# Reading a nanobody's interface with CutA, swap by swap

Our target was the divalent-cation tolerance protein CutA from Nitrosomonadaceae: MSHDPIGNSCPIVSPMDPVIIMTNFPDRVSALALAKELVDQRLAACVNVLSECSSVYRWKNEIEHADEVPVLIKTLSQNYLQVESLVKRMHPYELPEIIAVRVVEGFPGYMQWITDETMPLPDKT

Our starting binder was a nanobody of 118 residues: QVQLVETGGGLVQAGGSLRLSCATSGFTISDNVVGWYRQAPGKERELVASINRDGSLVYADSVKGRFTISRDNAKNTISLEMNSLKPDDTAVYYCNIYDNSGIRGSNWGQGTQVTVSS

Backbone model:
């Protein structure tokens, strides 16, 4: 992989970079069930289940809307595929929104905590 | 076409039981997320119970331990067994299936009234 050492371009995200994975659920109950599972499996350090939002989109040439529950998943880039897989299994939509955004800056103690809570647990002897 | 018909609602005394059934046609329910929602007067529709794509079950906290969702893939039916009913459970109950018809594809029945008297 190559990186732009000087530029303002979006570099390739490294595996240990923190990301926020975003999805929208149709209901709070299902969103909280996903959040608990993500944290239990150490796939996320924290999951925020937000207040409802209004989503506006085009479907079959009609402008439609839905009330949805936004979900923010704080994790490492290396966990994206496992998070995507779990969200797909627990999401009621056939084509759920699952997107990741890079955390470009953050409080170092918080960033370290994300790493600590999403790495495999060491083998205890 | 996809069709959903809820049955089994009615009037029941607090502490009683009801079993709701949702007859489905037009696709296979085993491959889709299925669930029950309810809407009480003056309130928004809320999820009561659902079955995820991996078969895992989700329940609202208010009904855990009292309600049981199930599906019978051979009969193409979704059921909600409701025990220890409370007046707060009074609502219209809707079954729901998310299918592959669109980005946020969802199919709803007409609903069945459940009334729990004190």
């Amino acid at each position: 992989m190559s990186h732009d050492p000087i530029g303002n371009s979006c570099p390739i995200v490294s595996p240990m970079d923190p990301v926020i994975i975003m999805t929208n659920f149709p209901d709070r109950v299902s969103a909280l069930a996903l959040a608990k599972e993500l944290v239990d499996q150490r796939l996320a350090a924290c999951v925020n289940v937000l207040s409802e939002c209004s989503s506006v989109y085009r479907w079959k040439n009609e402008i439609e809307h839905a009330d949805e529950v936004p979900v923010l998943i704080k994790t490492l880039s290396q966990n994206y595929l496992q998070v995507e897989s779990l969200v797909k299994r627990m999401h009621p939509y056939e084509l759920p929104e699952i997107i990741a955004v890079r955390v470009v800056e953050g409080f170092p103690g918080y960033m370290q905590w994300i790493t600590d809570e999403t790495m495999p647990l060491p083998d205890k002897t | 076409q996809v069709q959903l018909v809820e049955t089994g609602g009615g009037l029941v005394q607090a502490g009683g039981s009801l079993r709701l059934s949702c007859a489905t046609s037009g696709f296979t329910i085993s491959d889709n997320v299925v669930g029950w929602y309810r809407q009480a007067p003056g309130k928004e529709r809320e999820l009561v119970a659902s079955i995820n794509r991996d078969g895992s079950l989700v329940y609202a906290d208010s009904v855990k331990g009292r309600f049981t969702i199930s599906r019978d893939n051979a009969k193409n039916t979704i059921s909600l067994e409701m025990n220890s009913l409370k007046p707060d459970d009074t609502a219209v109950y809707y079954c729901n299936i998310y299918d592959n018809s669109g980005i946020r594809g969802s199919n709803w029945g007409q609903g069945t009234q459940v009334t729990v008297s004190s």

The site on CutA took in helical residues such as V29, A33, R89 and M90, strand residues such as Y57, W59 and E68, and loops holding P26, D27 and the stretch from H91 to E94. Numbering runs sequentially along each chain, with no antibody scheme.

Every structure and every shift in binding here was computed, and none was checked by measurement. At each step, a script altered the best design so far, which we'll call the reference.

## 1. D54Y

We began in the binder's CDR2, where D54 lay against the target's R89 and formed a salt bridge with it. D54Y was predicted to weaken binding greatly.

No reliable pose emerged, so we had no new contacts to inspect. Presumably a bulky, neutral ring could not replace a small acid beside that arginine.

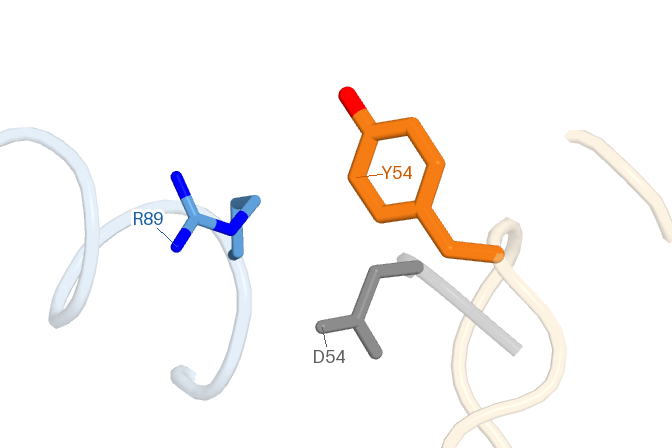
D54Y near the target's R89, with the variant laid onto the earlier pose, the old side chain in gray, the new in orange and target residues in blue. In every panel, a dashed line is a polar contact in that particular model; the text counts only contacts that most of the models share.

## 2. V33Y

In CDR1, the binder's V33 rested on the target's P92. Carrying V33Y, the binder formed a stronger predicted interaction than the reference, and took its place.

The tyrosine still sat on P92, while the binder's R53 gained packing against the target's E94. Aromatic rings stack well on proline, so the broader face probably helped.

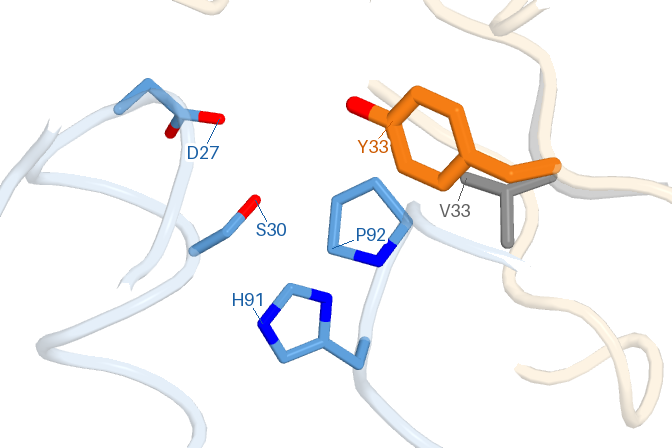
V33Y with the target's D27, S30, H91 and P92.

## 3. D54E and Y98W

Here the binder's D54, paired with the target's R89, was lengthened, and its CDR3 residue Y98, nestled against the target's P26, P92 and Y93, was enlarged. Together, the swaps made for a worse predicted binder.

Both new residues kept those partners. Elsewhere some contacts formed, but the binder's Y37 lost its hydrogen bond to the target's D27, and its N52 left the target's M90. Extra bulk may have shifted the fit, though we could not say which swap was responsible.

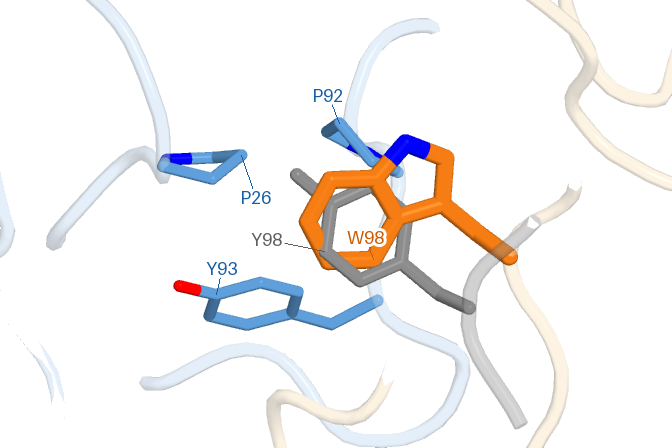
Y98W with the target's P26, P92 and Y93.

## 4. Y33R and G102L

The binder's Y33 lay on the target's P92, and its G102, in CDR3, only grazed the target's W59. With Y33R and G102L in place, it was expected to bind far less readily.

The complex could not be modelled with confidence. Losing the ring over P92 was one plausible cause, and stiffening a glycine position was another.

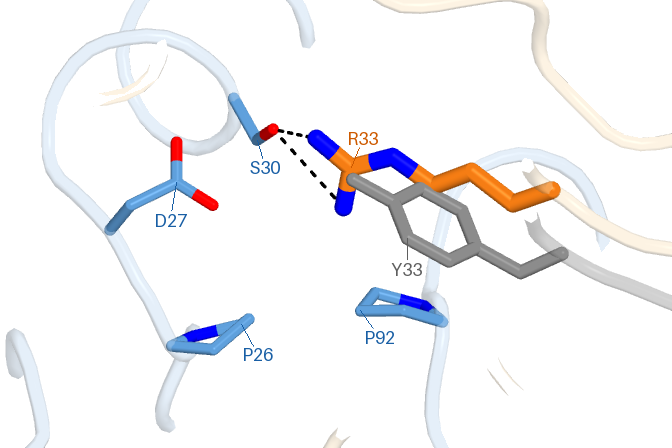
Y33R with the target's P26, D27, S30 and P92.

## 5. N100R

In CDR3, the binder's N100 touched the target's E94. N100R was predicted to strengthen binding, and we carried it forward.

The arginine kept that contact and added a salt bridge to E94, suggesting that a long, positive side chain suited this acidic spot. The binder's Y33 also reached the target's H91, and its R53 made a backbone hydrogen bond with the target's R89, although its Y37 let go of the target's D27.

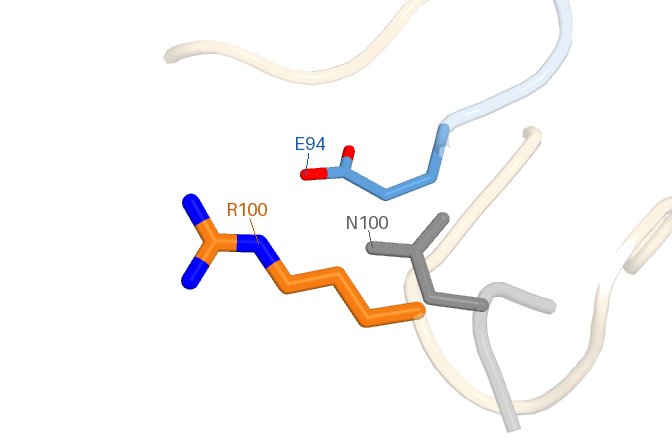
N100R with the target's E94.

## 6. Y98R

We returned to the binder's Y98, seated against the target's P26, P92 and Y93. With Y98R, the computed interaction was far weaker than the reference's.

Arginine touched the same residues, but the binder's Y33 and R53 lost the contacts they had just gained, while its Y37 regained the target's D27. A patch of proline and tyrosine rings was probably a poor home for a charge. Notice that keeping the same neighbors did not mean keeping the same fit.

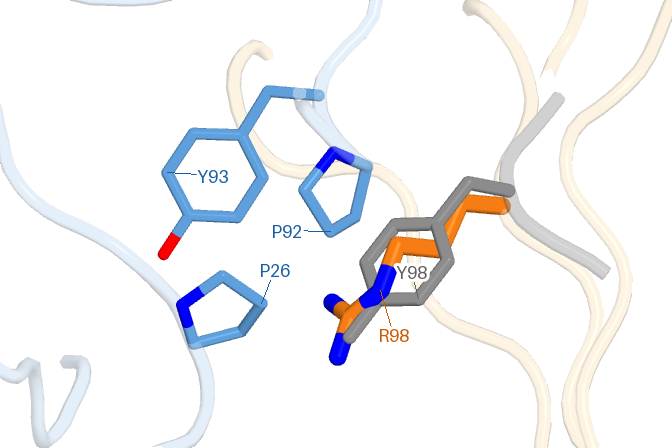
Y98R with the target's P26, P92 and Y93.

## 7. D54Y and I103H

This step replaced the binder's D54, partner of the target's R89, and its CDR3 residue I103, which leaned on the target's W59. The pair made for a much poorer binder in the prediction.

There was no trustworthy pose. Since D54Y alone had done the same earlier, we learned little about the histidine.

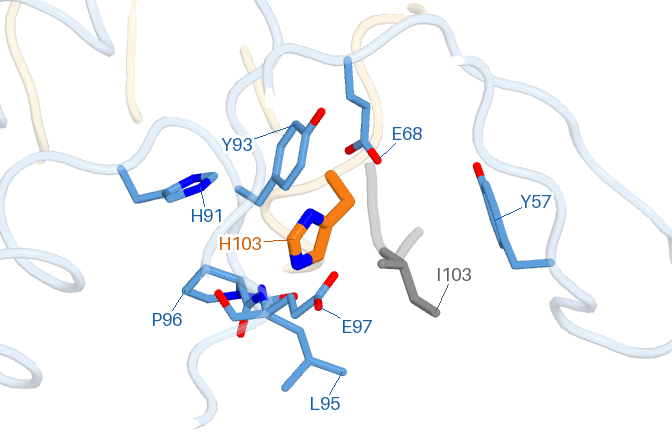
I103H, laid onto the earlier pose, with target residues including Y57, E68, Y93 and L95.

## 8. Y98L and D99F

The binder's Y98 covered the target's P26, P92 and Y93, while neighboring D99 just brushed the target's E94. Given Y98L and D99F, the binder was expected to engage its target much less readily.

No convincing complex was found. Leucine may have been a poor substitute for a flat ring, or phenylalanine may have disturbed CDR3; the two effects could not be separated.

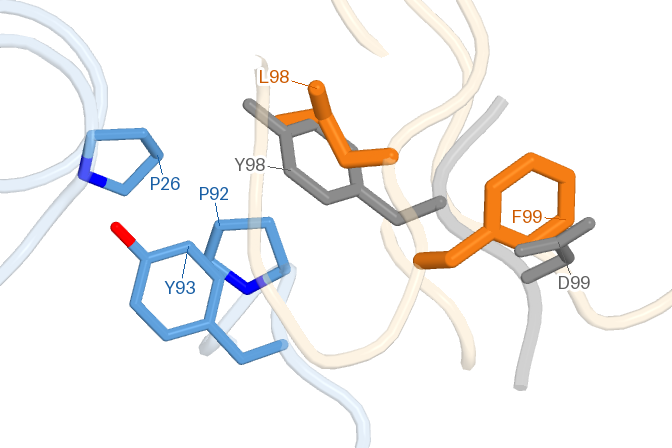
Y98L and D99F with the target's P26, P92 and Y93.

## 9. D54Y

The binder's D54 still bridged to the target's R89, now in a reference containing Y33 and R100. D54Y was predicted to weaken binding sharply.

Again the pose was uncertain. The gains elsewhere apparently could not make up for losing this small acid.

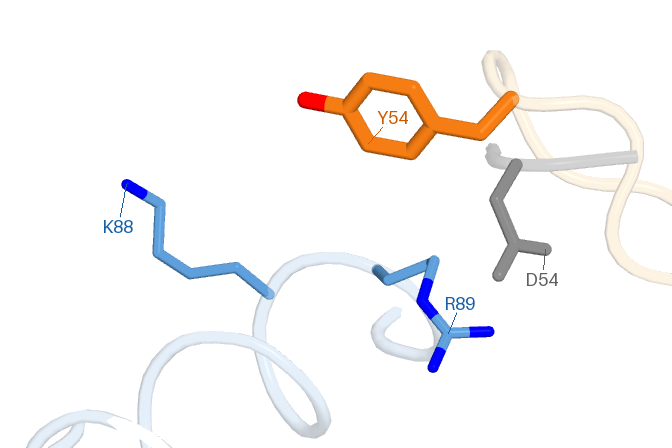
D54Y with the target's K88 and R89.

## 10. Y33R

By now, the binder's Y33 touched both H91 and P92 on the target. Carrying Y33R alone, the binder had a far weaker predicted interaction than the reference.

It had no dependable pose either. So this swap did harm without G102L, probably by putting a flexible, charged chain where a ring had fitted.

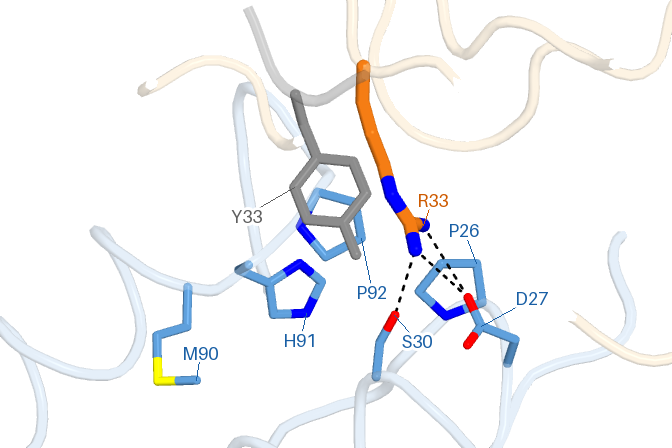
Y33R with target residues including M90, H91 and P92.

## 11. Y33H

Next, the same binder tyrosine, over the target's H91 and P92, became histidine. Against the target, Y33H made for a far worse predicted binder.

Histidine kept P92 but lost H91, and the binder's R53 lost hydrogen bonds to the backbone of the target's R89 and H91. A new salt bridge from the binder's D61 to the target's K36 did not compensate. Being aromatic seemed insufficient: this ring was perhaps too small and polar.

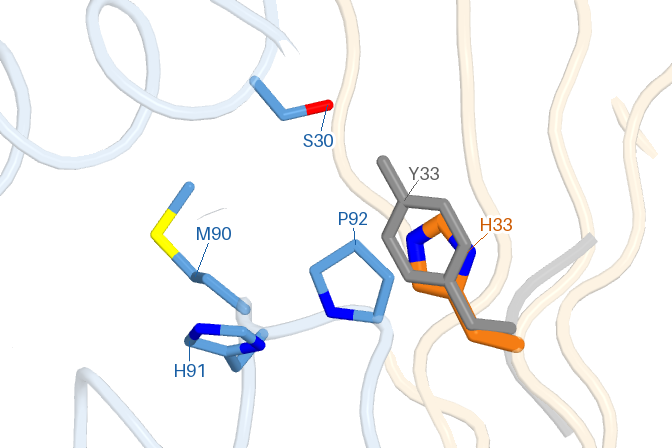
Y33H with the target's S30, M90, H91 and P92.

## 12. D54E and Y59W

Both swaps lay in the binder's CDR2, where D54 paired with the target's R89 and Y59 scarcely reached the target's V29. With both installed, the binder was expected to bind much less readily.

The tryptophan stayed at the fringe. The glutamate touched R89 without a salt bridge, and the binder's R53 lost its backbone bond to that residue. The longer acid may have fitted badly, but it was never tested alone.

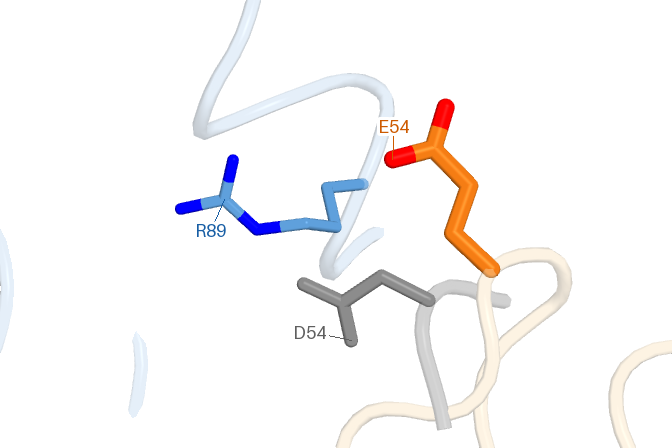
D54E with the target's R89.

## 13. Y33W and I103P

The binder's Y33 rested on the target's H91 and P92, and its I103 on the target's W59. Y33W with I103P was predicted to strengthen binding, and this design became the reference.

The tryptophan kept only P92, while the proline lay against both Y57 and W59 of the target. The binder's R53 gained a hydrogen bond to the backbone of the target's Y93, and its R104 a salt bridge to the target's E97. Each swap put an aromatic ring against a proline, and P103 may also have steadied CDR3, but neither could claim the credit alone.

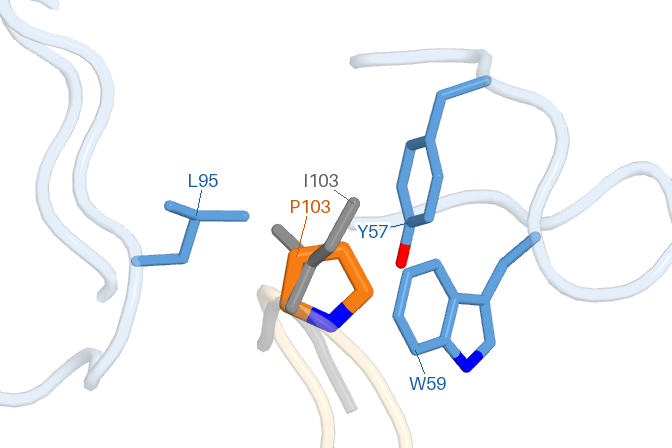
I103P with the target's Y57, W59 and L95.

## 14. D54P and Y98G

This step removed the binder's acid facing the target's R89, along with its ring on the target's P26, P92 and Y93. Carrying D54P and Y98G, the binder formed a much weaker computed interaction than the reference.

Proline touched R89 but could not bridge to it. Glycine made a backbone hydrogen bond with the target's E94 but left the ring's patch bare. The binder's R53 also lost hydrogen bonds to the target's P92 and Y93. Either swap could plausibly explain the drop.

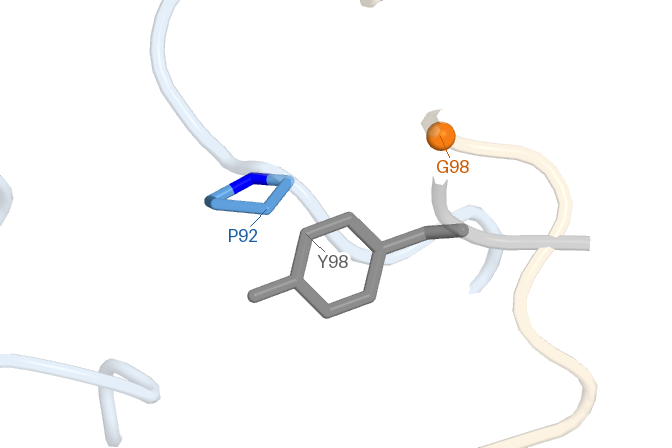
Y98G near the target's P92, with the old binder laid onto the new pose.

## 15. Y98F

Here the binder's Y98, against the target's P26, P92 and Y93, lost only its hydroxyl. Y98F made for an essentially unchanged predicted binder, so the reference stayed.

Phenylalanine kept the same contacts, suggesting that the ring did the work and the hydroxyl was dispensable.

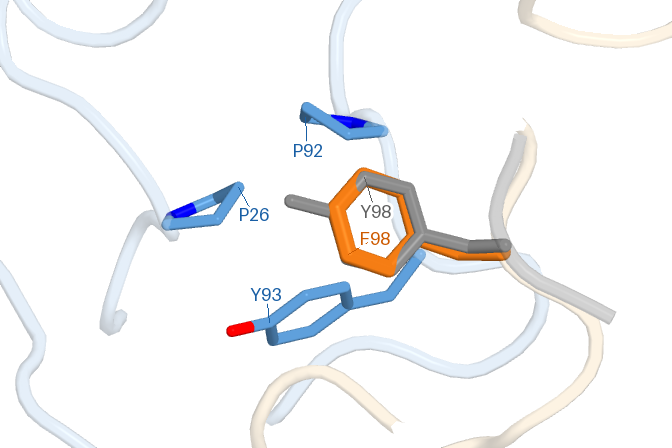
Y98F with the target's P26, P92 and Y93.

## 16. R100K

The binder's R100 packed and bridged with the target's E94. With R100K, the binder was expected to bind about as before, and we kept the arginine.

Lysine still touched E94, but without the salt bridge, and the binder's R104 lost its bridge to the target's E97. Apparently neither bridge was essential; a long, positive side chain near E94 may have been enough.

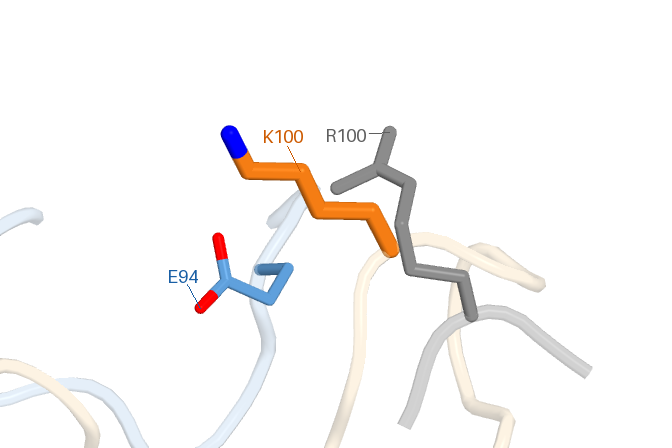
R100K with the target's E94.

## 17. G102D

The binder's G102 made only glancing contact with the target's W59. G102D was predicted to leave binding about as it was, and was not adopted.

The aspartate came close to the target's E64, a like charge, yet had little effect. This position probably sat at a forgiving edge of the interface.

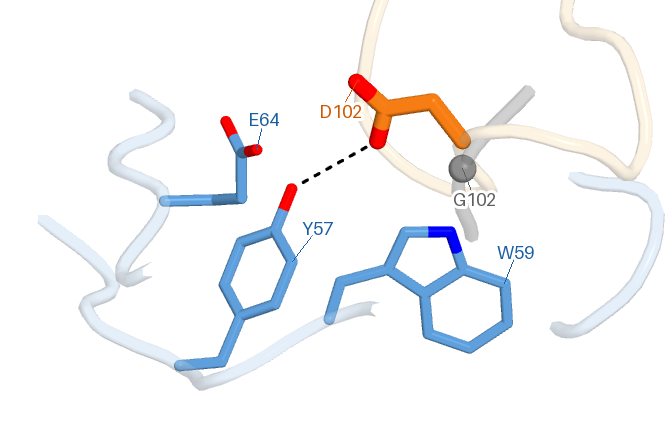
G102D with the target's Y57, W59 and E64.

## The resulting design

The best design came from step 13 and differed from the start by V33W, N100R and I103P. Its interface was confidently modelled, and its predicted binding was far better than the starting nanobody's.

Its sequence was: QVQLVETGGGLVQAGGSLRLSCATSGFTISDNWVGWYRQAPGKERELVASINRDGSLVYADSVKGRFTISRDNAKNTISLEMNSLKPDDTAVYYCNIYDRSGPRGSNWGQGTQVTVSS

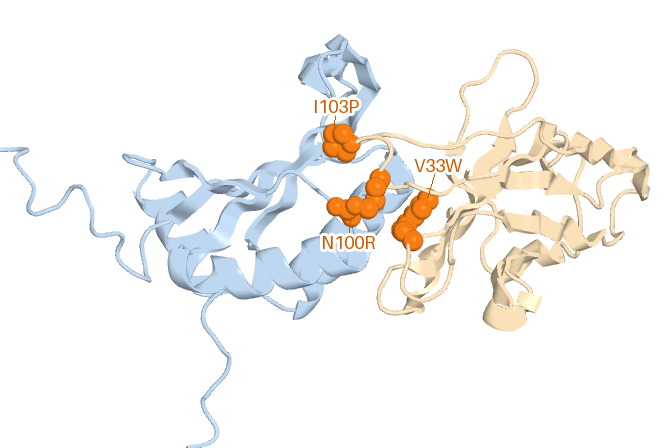
The whole final complex, with the target in pale blue, the binder in pale orange and the side chains that differ from the start as orange spheres.

## What this target wants

The predictions favored a binder built around the target's R89 to E94 stretch. At binder position 33, they favored a large aromatic over P92: tyrosine, or tryptophan as tested alongside P103. At position 98, tyrosine or phenylalanine suited the target's P26, P92 and Y93.

Around those rings, they favored aspartate at binder position 54, facing the target's R89, and arginine or lysine at 100, facing its E94. Proline at 103 fitted against the target's Y57 and W59. The binder's R53 bonded to the target's backbone, and its R104 paired with the target's E68 and E97, though neither arginine was ever swapped.

The predictions argued against arginine at binder positions 33 and 98, histidine at 33, and tyrosine at 54. Glutamate or proline at 54, and tryptophan, leucine or glycine at 98, also fared poorly, but only in combinations, so those warnings were less certain.